# Mutations in an antibody Fv designed against a DUF3077 domain-containing protein

The target was a DUF3077 domain-containing protein from *Pseudomonas*.

Target sequence: MAGSREIALEQALIALIAAAEESDVDMHAWLGKATSYIMDSGGHFNLGSAYSVRACKEISDAHADVLTRIEAD

Starting Fv, numbered sequentially along each chain: VH: QVQLVQSGAEVKKPGASVKVSCKASGYTITRHELHWVRQAPGQGLEWMGRIGRKGGIPKYAPRLQDRVTMTRDTSTSTVYMELSSLRSEDTAVYYCARLTQGPGKDYWGQGTTVTVSS VL: DVVMTQSPLSLPVTLGQPASISCKSSQSLDFLGGNTYLHWFQQRPGQSPRRLIYKVSNRDSGVPDRFSGSGSGTDFTLKISRVEAEDVGVYYCMQALQLPYTFGQGTRLEIK

This is the structural model for those sequences.
Amino acid sequence: MAGSREIALEQALIALIAAAEESDVDMHAWLGKATSYIMDSGGHFNLGSAYSVRACKEISDAHADVLTRIEAD
Amino acid sequence: QVQLVQSGAEVKKPGASVKVSCKASGYTITRHELHWVRQAPGQGLEWMGRIGRKGGIPKYAPRLQDRVTMTRDTSTSTVYMELSSLRSEDTAVYYCARLTQGPGKDYWGQGTTVTVSS
Amino acid sequence: DVVMTQSPLSLPVTLGQPASISCKSSQSLDFLGGNTYLHWFQQRPGQSPRRLIYKVSNRDSGVPDRFSGSGSGTDFTLKISRVEAEDVGVYYCMQALQLPYTFGQGTRLEIK
């Protein structure tokens, strides 16, 4: 069962992406740049190589979810 | 119910400008991007740019960036595309379109024919 | 700019027979291992375009199930399982991953 922290982090991710989308940011470019920190195995923001690919996919999926919600009429 | 209605056909001389309007109804224009796509006679589709959601910030195709301006008037629910320094190769049908990346339906205006001739 | 290349450019098809349209992009349209931003549009004679399929394979509401999309990375295909008279028109793929968005050249489908 998902922990309360995991649910809270997912909500935070969705909210941050939504705020950026509503500010007319070029989201594919912006999120692509953000994932460079994840993939930099020696960088300050890499929390472990085992999670890097999954974290990028989670960002991609969260953005698609935001687009679905914003683009619905 | 969502509808995009464009201004009428235009005939222009080279060097002039054209401003095409796209009046939206059935939705709030600050909640969706609006795109402009043109099609020269017998040719394919070319994306020209888009105007953003809440901020109304435009993004333009680099080929047209120095000649195109997209604006909107939220009080009349109308988006405008202005193309300056017209050339004969700008002769095309110009479409406004509400496009999405996901399941939301796309909506297109009826198209505005712009003819540039001497 | 991402270049989108369609083939064939002209596609004569007998009514009731299948049709297949290829679209290739100059770079991957997959976004971060998750979503692939390739869409298909139809433009019937004298009409504005309309979207048929978004993100490779998702049919829009009201699009007949004889239309299907597939592919990944740089190679994509639109298929019509049995062509009907109303399918006459020009079909475009479009990438919406990078600005500027770009279309393929179009494939003109005709009944022979």

All structures and effects on binding were computational predictions, not measurements.

## 1. Heavy Q101K

Heavy Q101 lay against target L67 and made a backbone hydrogen bond with target E71. Computationally, the Q101K mutant bound comparably to the starting design, which remained the baseline. Lysine kept both contacts, suggesting that neither required the glutamine amide.

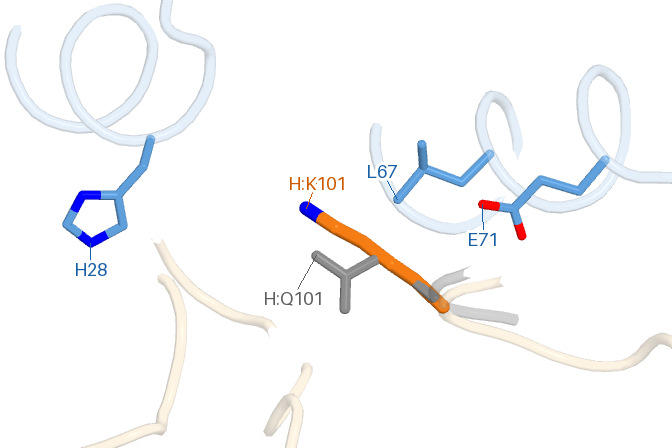
Heavy Q101K, with the old side chain in gray, the new one in orange and target H28, L67 and E71 in blue. Dashes in these pictures mark polar contacts in a single prediction; the text counts only contacts that most of the models share.

## 2. Heavy H32V/R50F/R53K

Heavy H32 contacted target E71 and D73, heavy R50 grazed target V25, and heavy R53 formed salt bridges with target E21 and E71. In the H32V/R50F/R53K mutant, the predicted interaction was greatly weakened. No reliable binding mode emerged, possibly because hydrophobic replacements and a shorter cation complemented this acidic surface poorly.

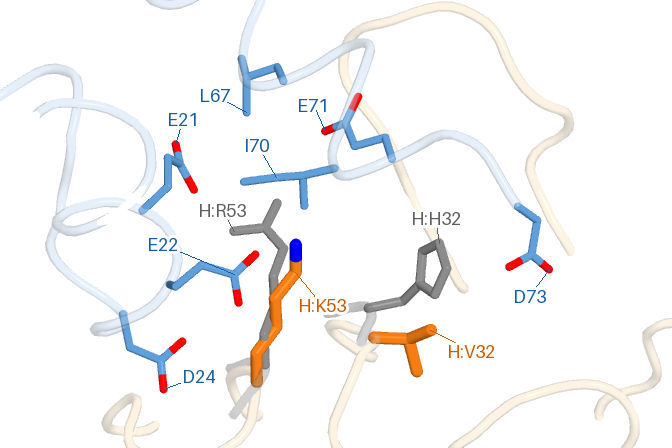
Heavy R53K and H32V, superposed on the baseline pose near target E21, E71 and D73.

## 3. Light N35L

Light N35 hydrogen-bonded to target S60 and D61. With N35L installed, the Fv was predicted to be a far inferior binder. It could not be placed with confidence, probably because leucine, although similar in size, cannot form side-chain hydrogen bonds.

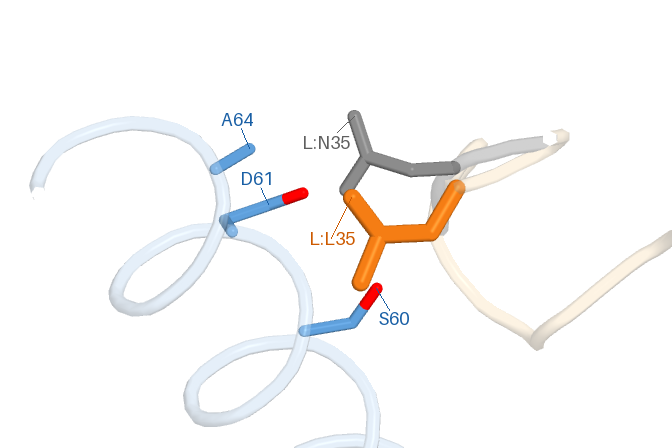
Light N35L, superposed on the baseline pose near target S60, D61 and A64.

## 4. Light F31Y/G33Y/Y37F

Light F31 rested against target H28, L31 and S60, light G33 brushed target K57, and light Y37 contacted target H28. On this prediction, F31Y/G33Y/Y37F would make binding much weaker. The pose was uncertain, and the added bulk could not be separated from the two hydroxyl changes.

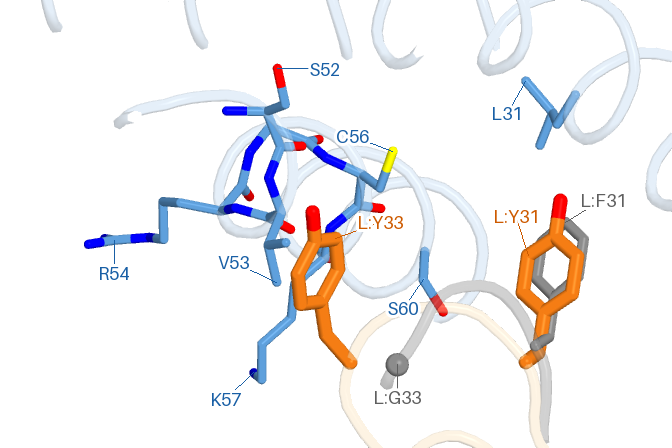
Light F31Y and G33Y, superposed on the baseline pose near target L31, C56, K57 and S60.

## 5. Heavy R53I/I57L

Heavy R53 paired with target E21 and E71, while heavy I57 contacted target D24. Computationally, the R53I/I57L mutant bound far less favorably than the baseline. No dependable pose was found. Loss of the arginine's charge was a plausible cause, although I57L may have contributed.

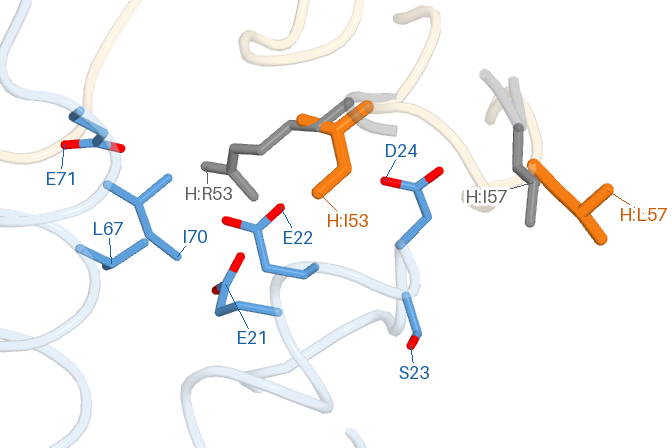
Heavy R53I/I57L, superposed on the baseline pose near target E21, D24 and E71.

## 6. Heavy G26A/G56S/T100Y

Heavy G26 had no persistent contact, heavy G56 made a backbone hydrogen bond with target D24, and heavy T100 lay against target E71. In the G26A/G56S/T100Y mutant, the modelled interaction was severely weakened. Its geometry was unresolved; tyrosine crowding or lost glycine flexibility could have been responsible.

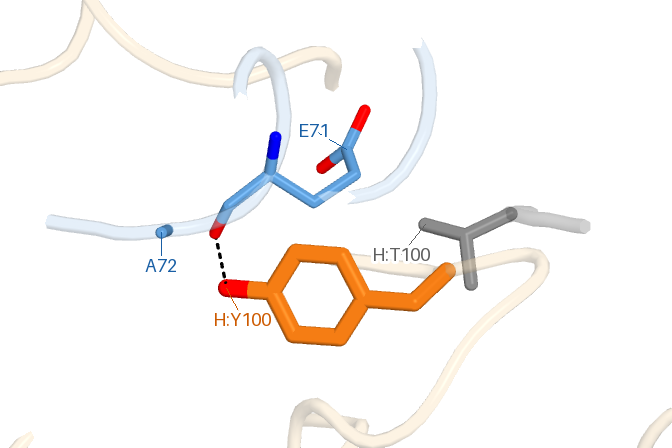
Heavy T100Y with target E71 and A72.

## 7. Heavy R98Y/Q101K and light L32T

Heavy R98 formed a salt bridge with target D73, heavy Q101 contacted target L67 and E71, and light L32 nestled among target T35, C56, I59 and S60. With all three mutations installed, the Fv was expected to bind far worse. No credible pose remained. Since Q101K alone had been tolerated, the lost charge pair or reduced hydrophobic packing seemed likelier causes.

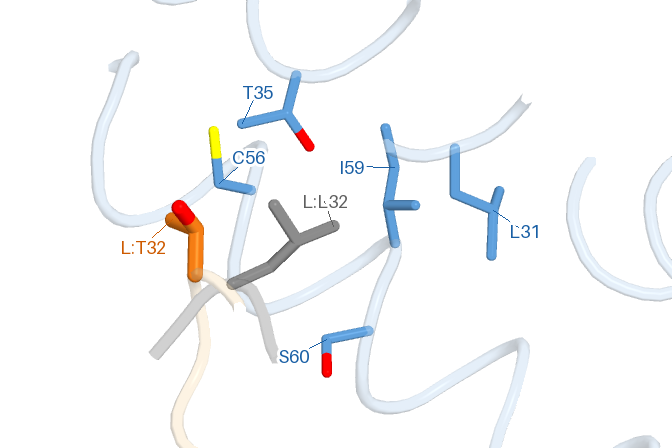
Light L32T with target T35, C56, I59 and S60.

## 8. Heavy G52M and light G33H/N35D

Heavy G52 and light G33 grazed target D24 and K57, respectively, and light N35 hydrogen-bonded to target S60 and D61. On this prediction, the three mutations would make binding much weaker. The complex was poorly defined. Aspartate may have repelled target D61, or either glycine replacement may have caused crowding.

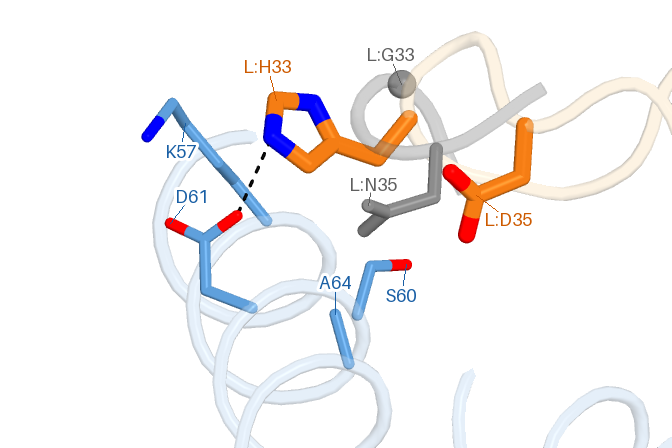
Light N35D and G33H with target K57, S60 and D61.

## 9. Heavy H32I/G55K and light F31T

Heavy H32 contacted target E71 and D73, heavy G55 made a backbone hydrogen bond with target D24, and light F31 covered target H28, L31 and S60. Computationally, this mutant bound much less well than the baseline. Its placement was unreliable, perhaps reflecting the loss of two rings from the interface.

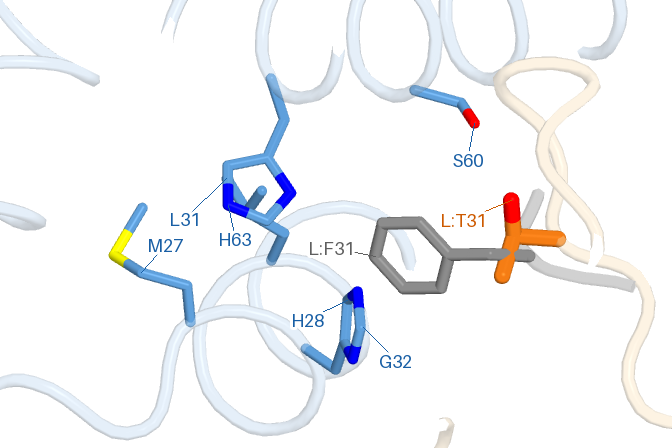
Light F31T, superposed on the baseline pose near target H28, L31 and S60.

## 10. Heavy R31L and light G33P

Heavy R31 and light G33 made only marginal contact with target I70 and K57, respectively. In the double mutant, the predicted interaction was greatly weakened, with no well-defined pose. Those slight contacts did not explain the result, although proline may have distorted CDR-L1.

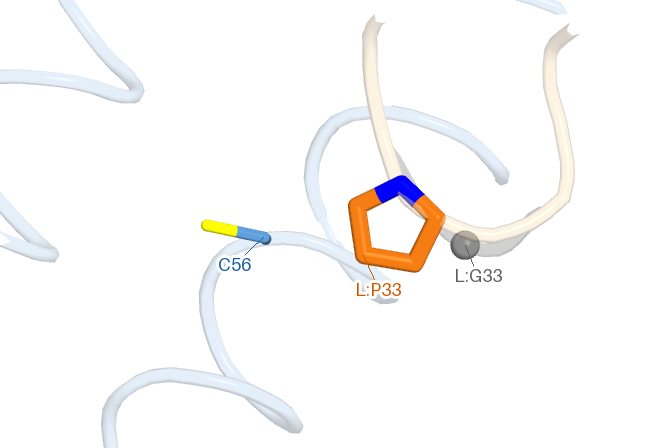
Light G33P with target C56.

## 11. Heavy E33K

Heavy E33 sat close to target E21, another negative charge. With E33K installed, the Fv was predicted to be a superior binder and became the baseline. Lysine formed a salt bridge with target E21, probably turning repulsion into attraction. Heavy R50 and R53 gained hydrogen bonds to the target backbone, although R53 lost its pairing with target E71.

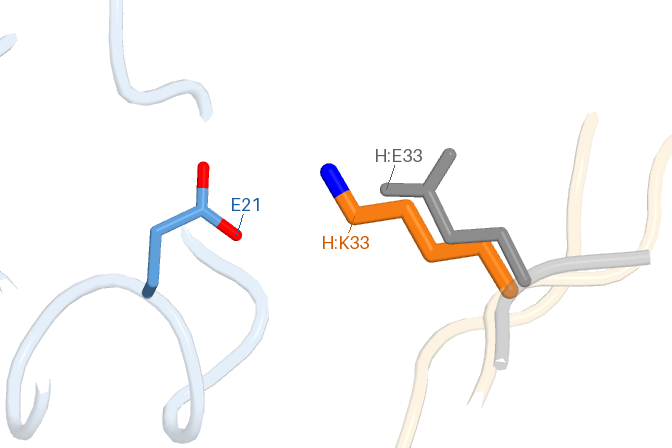
Heavy E33K with target E21.

## 12. Heavy Q101K

In the new baseline, heavy Q101 still contacted target L67 and E71. On this prediction, Q101K would make binding weaker. Lysine again retained both contacts, leaving no local explanation. The cost may have arisen at heavy R50 and R53, which lost backbone hydrogen bonds with target D24 and E21, although R50 gained a salt bridge.

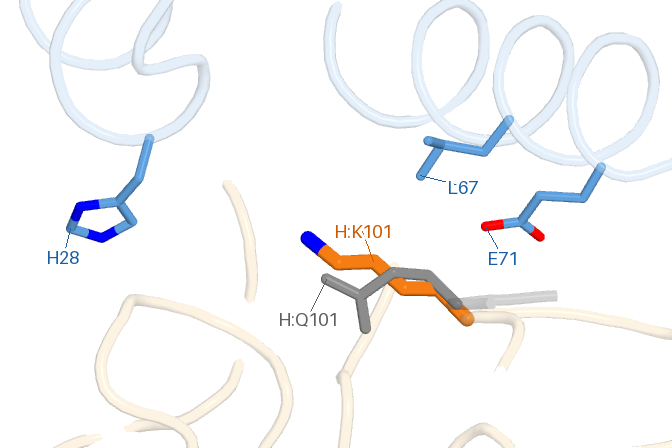
Heavy Q101K with target H28, L67 and E71.

## 13. Light G34I

Light G34 skimmed target K57, S60 and D61. Computationally, the G34I mutant bound far less favorably than the baseline. No trustworthy pose was obtained, suggesting that a branched side chain did not fit against the helix or that the loop needed glycine's flexibility.

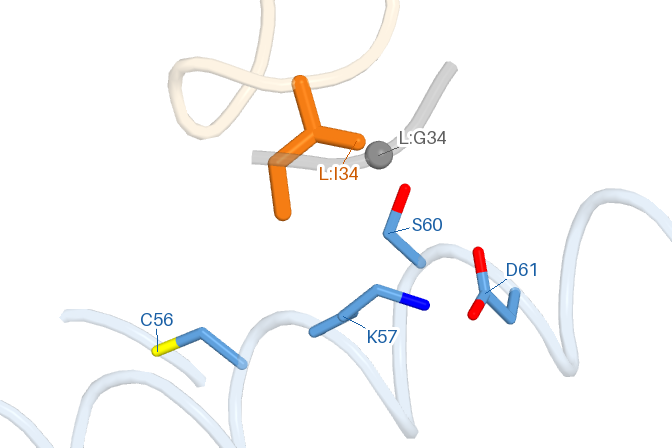
Light G34I with target K57, S60 and D61.

## 14. Heavy Q101K and light D30T

Heavy Q101 contacted target L67 and E71, whereas light D30 had no consistent partner. In the double mutant, the modelled interaction was weakened. Contacts at both positions were unchanged. Heavy R50 gained a salt bridge with target D24, but lost backbone hydrogen bonds and packing around that aspartate may have outweighed it.

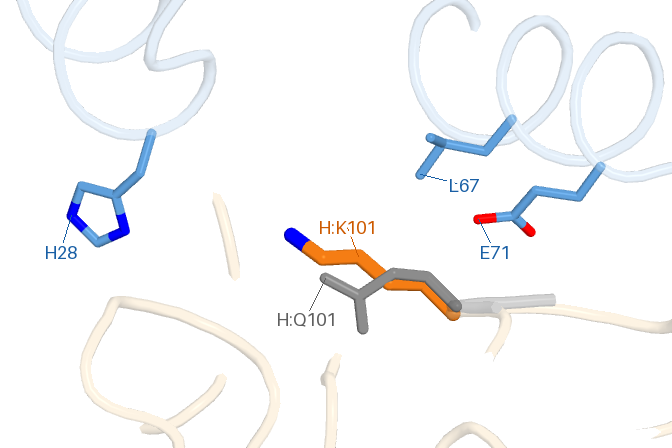
Heavy Q101K beside target H28, L67 and E71.

## 15. Heavy Q101K/D106V and light L97E

Heavy Q101 contacted target L67 and E71, heavy D106 had no stable contact, and light L97 met target H28 through packing and a backbone hydrogen bond. With these mutations installed, the Fv was predicted to bind better, and all three entered the baseline.

Light E97 hydrogen-bonded to target H28 while still lying against it, and light Q98 joined that contact. Heavy R50 gained a salt bridge with target D24, while heavy K33 lost its bridge to target E21. A carboxylate plausibly suited the histidine, but an indirect effect of heavy V106 or a contribution from heavy K101 could not be excluded.

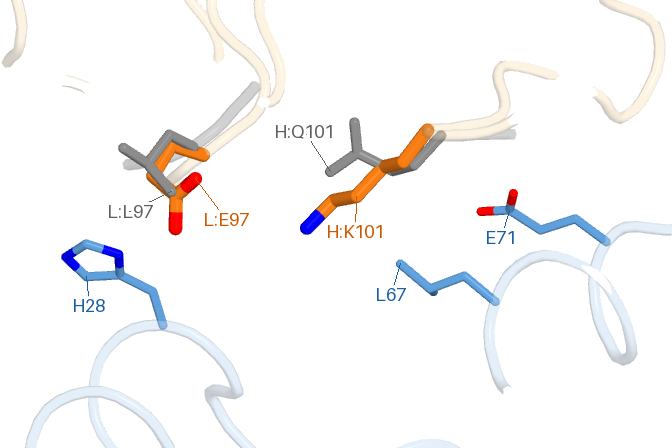
Heavy Q101K and light L97E with target H28, L67 and E71.

## 16. Heavy R53K/T100D

Heavy R53 paired with target E21 and lay against target I70, while heavy T100 contacted target E71. On this prediction, R53K/T100D would make binding weaker. Heavy K53 paired with target E22 instead, and heavy D100 placed a negative charge beside target E71. Repulsion, lost packing against target I70, or both were likely causes.

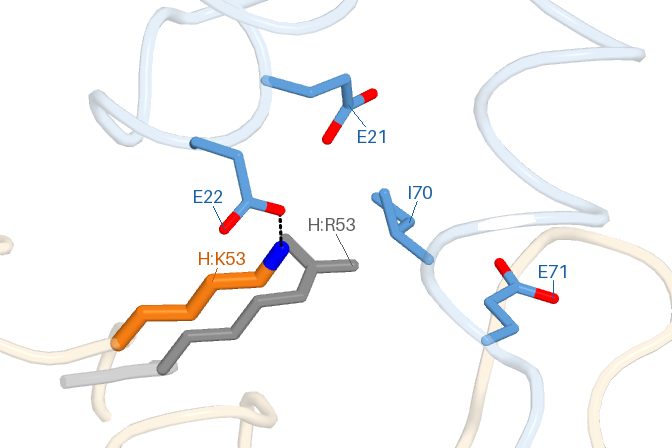
Heavy R53K with target E21, E22, I70 and E71.

## 17. Heavy G55L/P58V

Neither heavy G55 nor heavy P58 consistently touched the target in this baseline. Computationally, the G55L/P58V mutant bound more favorably and became the baseline. Heavy L55 rested against target S23, and target D24 gained a salt bridge from heavy K33 and packing from heavy I57. Leucine may have added useful surface, while heavy V58, which made no lasting contact, may have adjusted the loop.

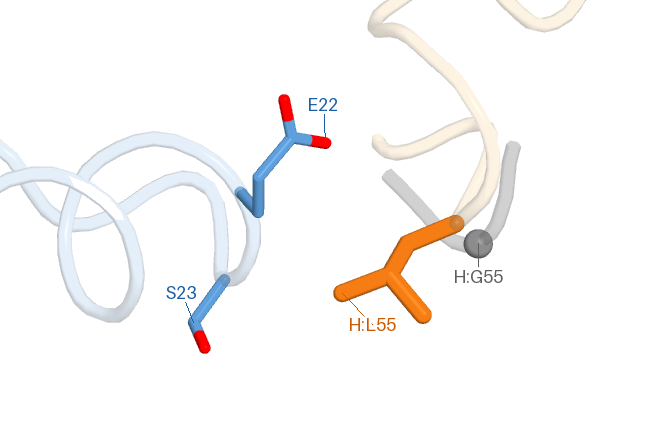
Heavy G55L with target E22 and S23.

## 18. Heavy P103V

Heavy P103 lay against target T68. In the P103V mutant, the predicted interaction was about as strong, and the baseline was retained. Valine only grazed target T68, and heavy K33 lost its bridge to target D24, suggesting that neither contact was decisive.

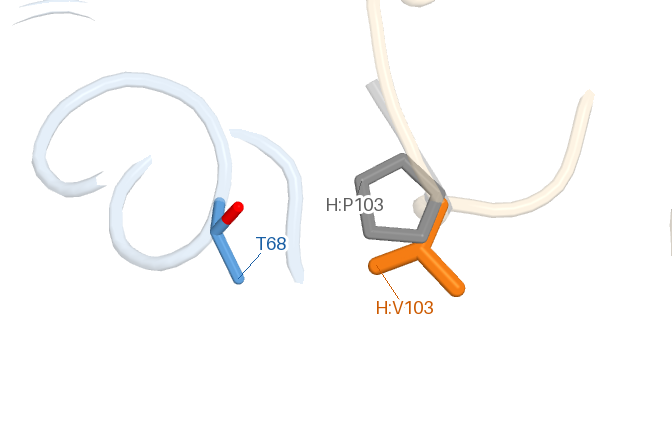
Heavy P103V with target T68.

## Resulting design and target preferences

The best design carried heavy E33K/G55L/P58V/Q101K/D106V and light L97E. It had a confidently modelled interface and was predicted to bind far better than the starting Fv.

Final Fv: VH: QVQLVQSGAEVKKPGASVKVSCKASGYTITRHKLHWVRQAPGQGLEWMGRIGRKLGIVKYAPRLQDRVTMTRDTSTSTVYMELSSLRSEDTAVYYCARLTKGPGKVYWGQGTTVTVSS VL: DVVMTQSPLSLPVTLGQPASISCKSSQSLDFLGGNTYLHWFQQRPGQSPRRLIYKVSNRDSGVPDRFSGSGSGTDFTLKISRVEAEDVGVYYCMQAEQLPYTFGQGTRLEIK

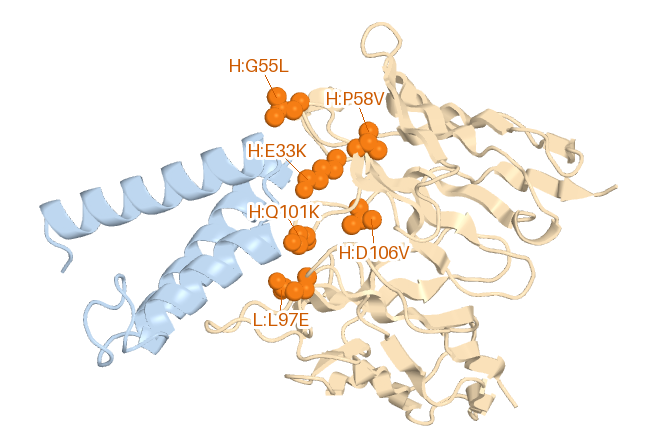
The final complex, with the target in pale blue, the Fv in pale orange and side chains that differ from the start as orange spheres.

The predictions favored positive charge facing the target's acidic residues: heavy K33 and R50 at target D24, heavy R53 at target E21, and heavy R98 at target D73. Only E33K was shown to help on its own. Aliphatic heavy L55 and I57 covered target S23 and D24, while small, neutral heavy T100 and backbone hydrogen bonds from heavy K101 and G102 engaged target E71.

On the light chain, the favored design placed hydrophobic F31 against target L31 and G32, and L32 against target M39 and C56. Polar partners suited the neighboring sites, with the light N35 amide at target S60 and D61 and light E97 at target H28.

The predictions disfavored acidic side chains beside target E21 or E71, loss of the light N35 amide, and bulk at light G34. Replacing heavy H32 or R53, or light F31 or G33, also fared poorly, although these were tested only in combinations.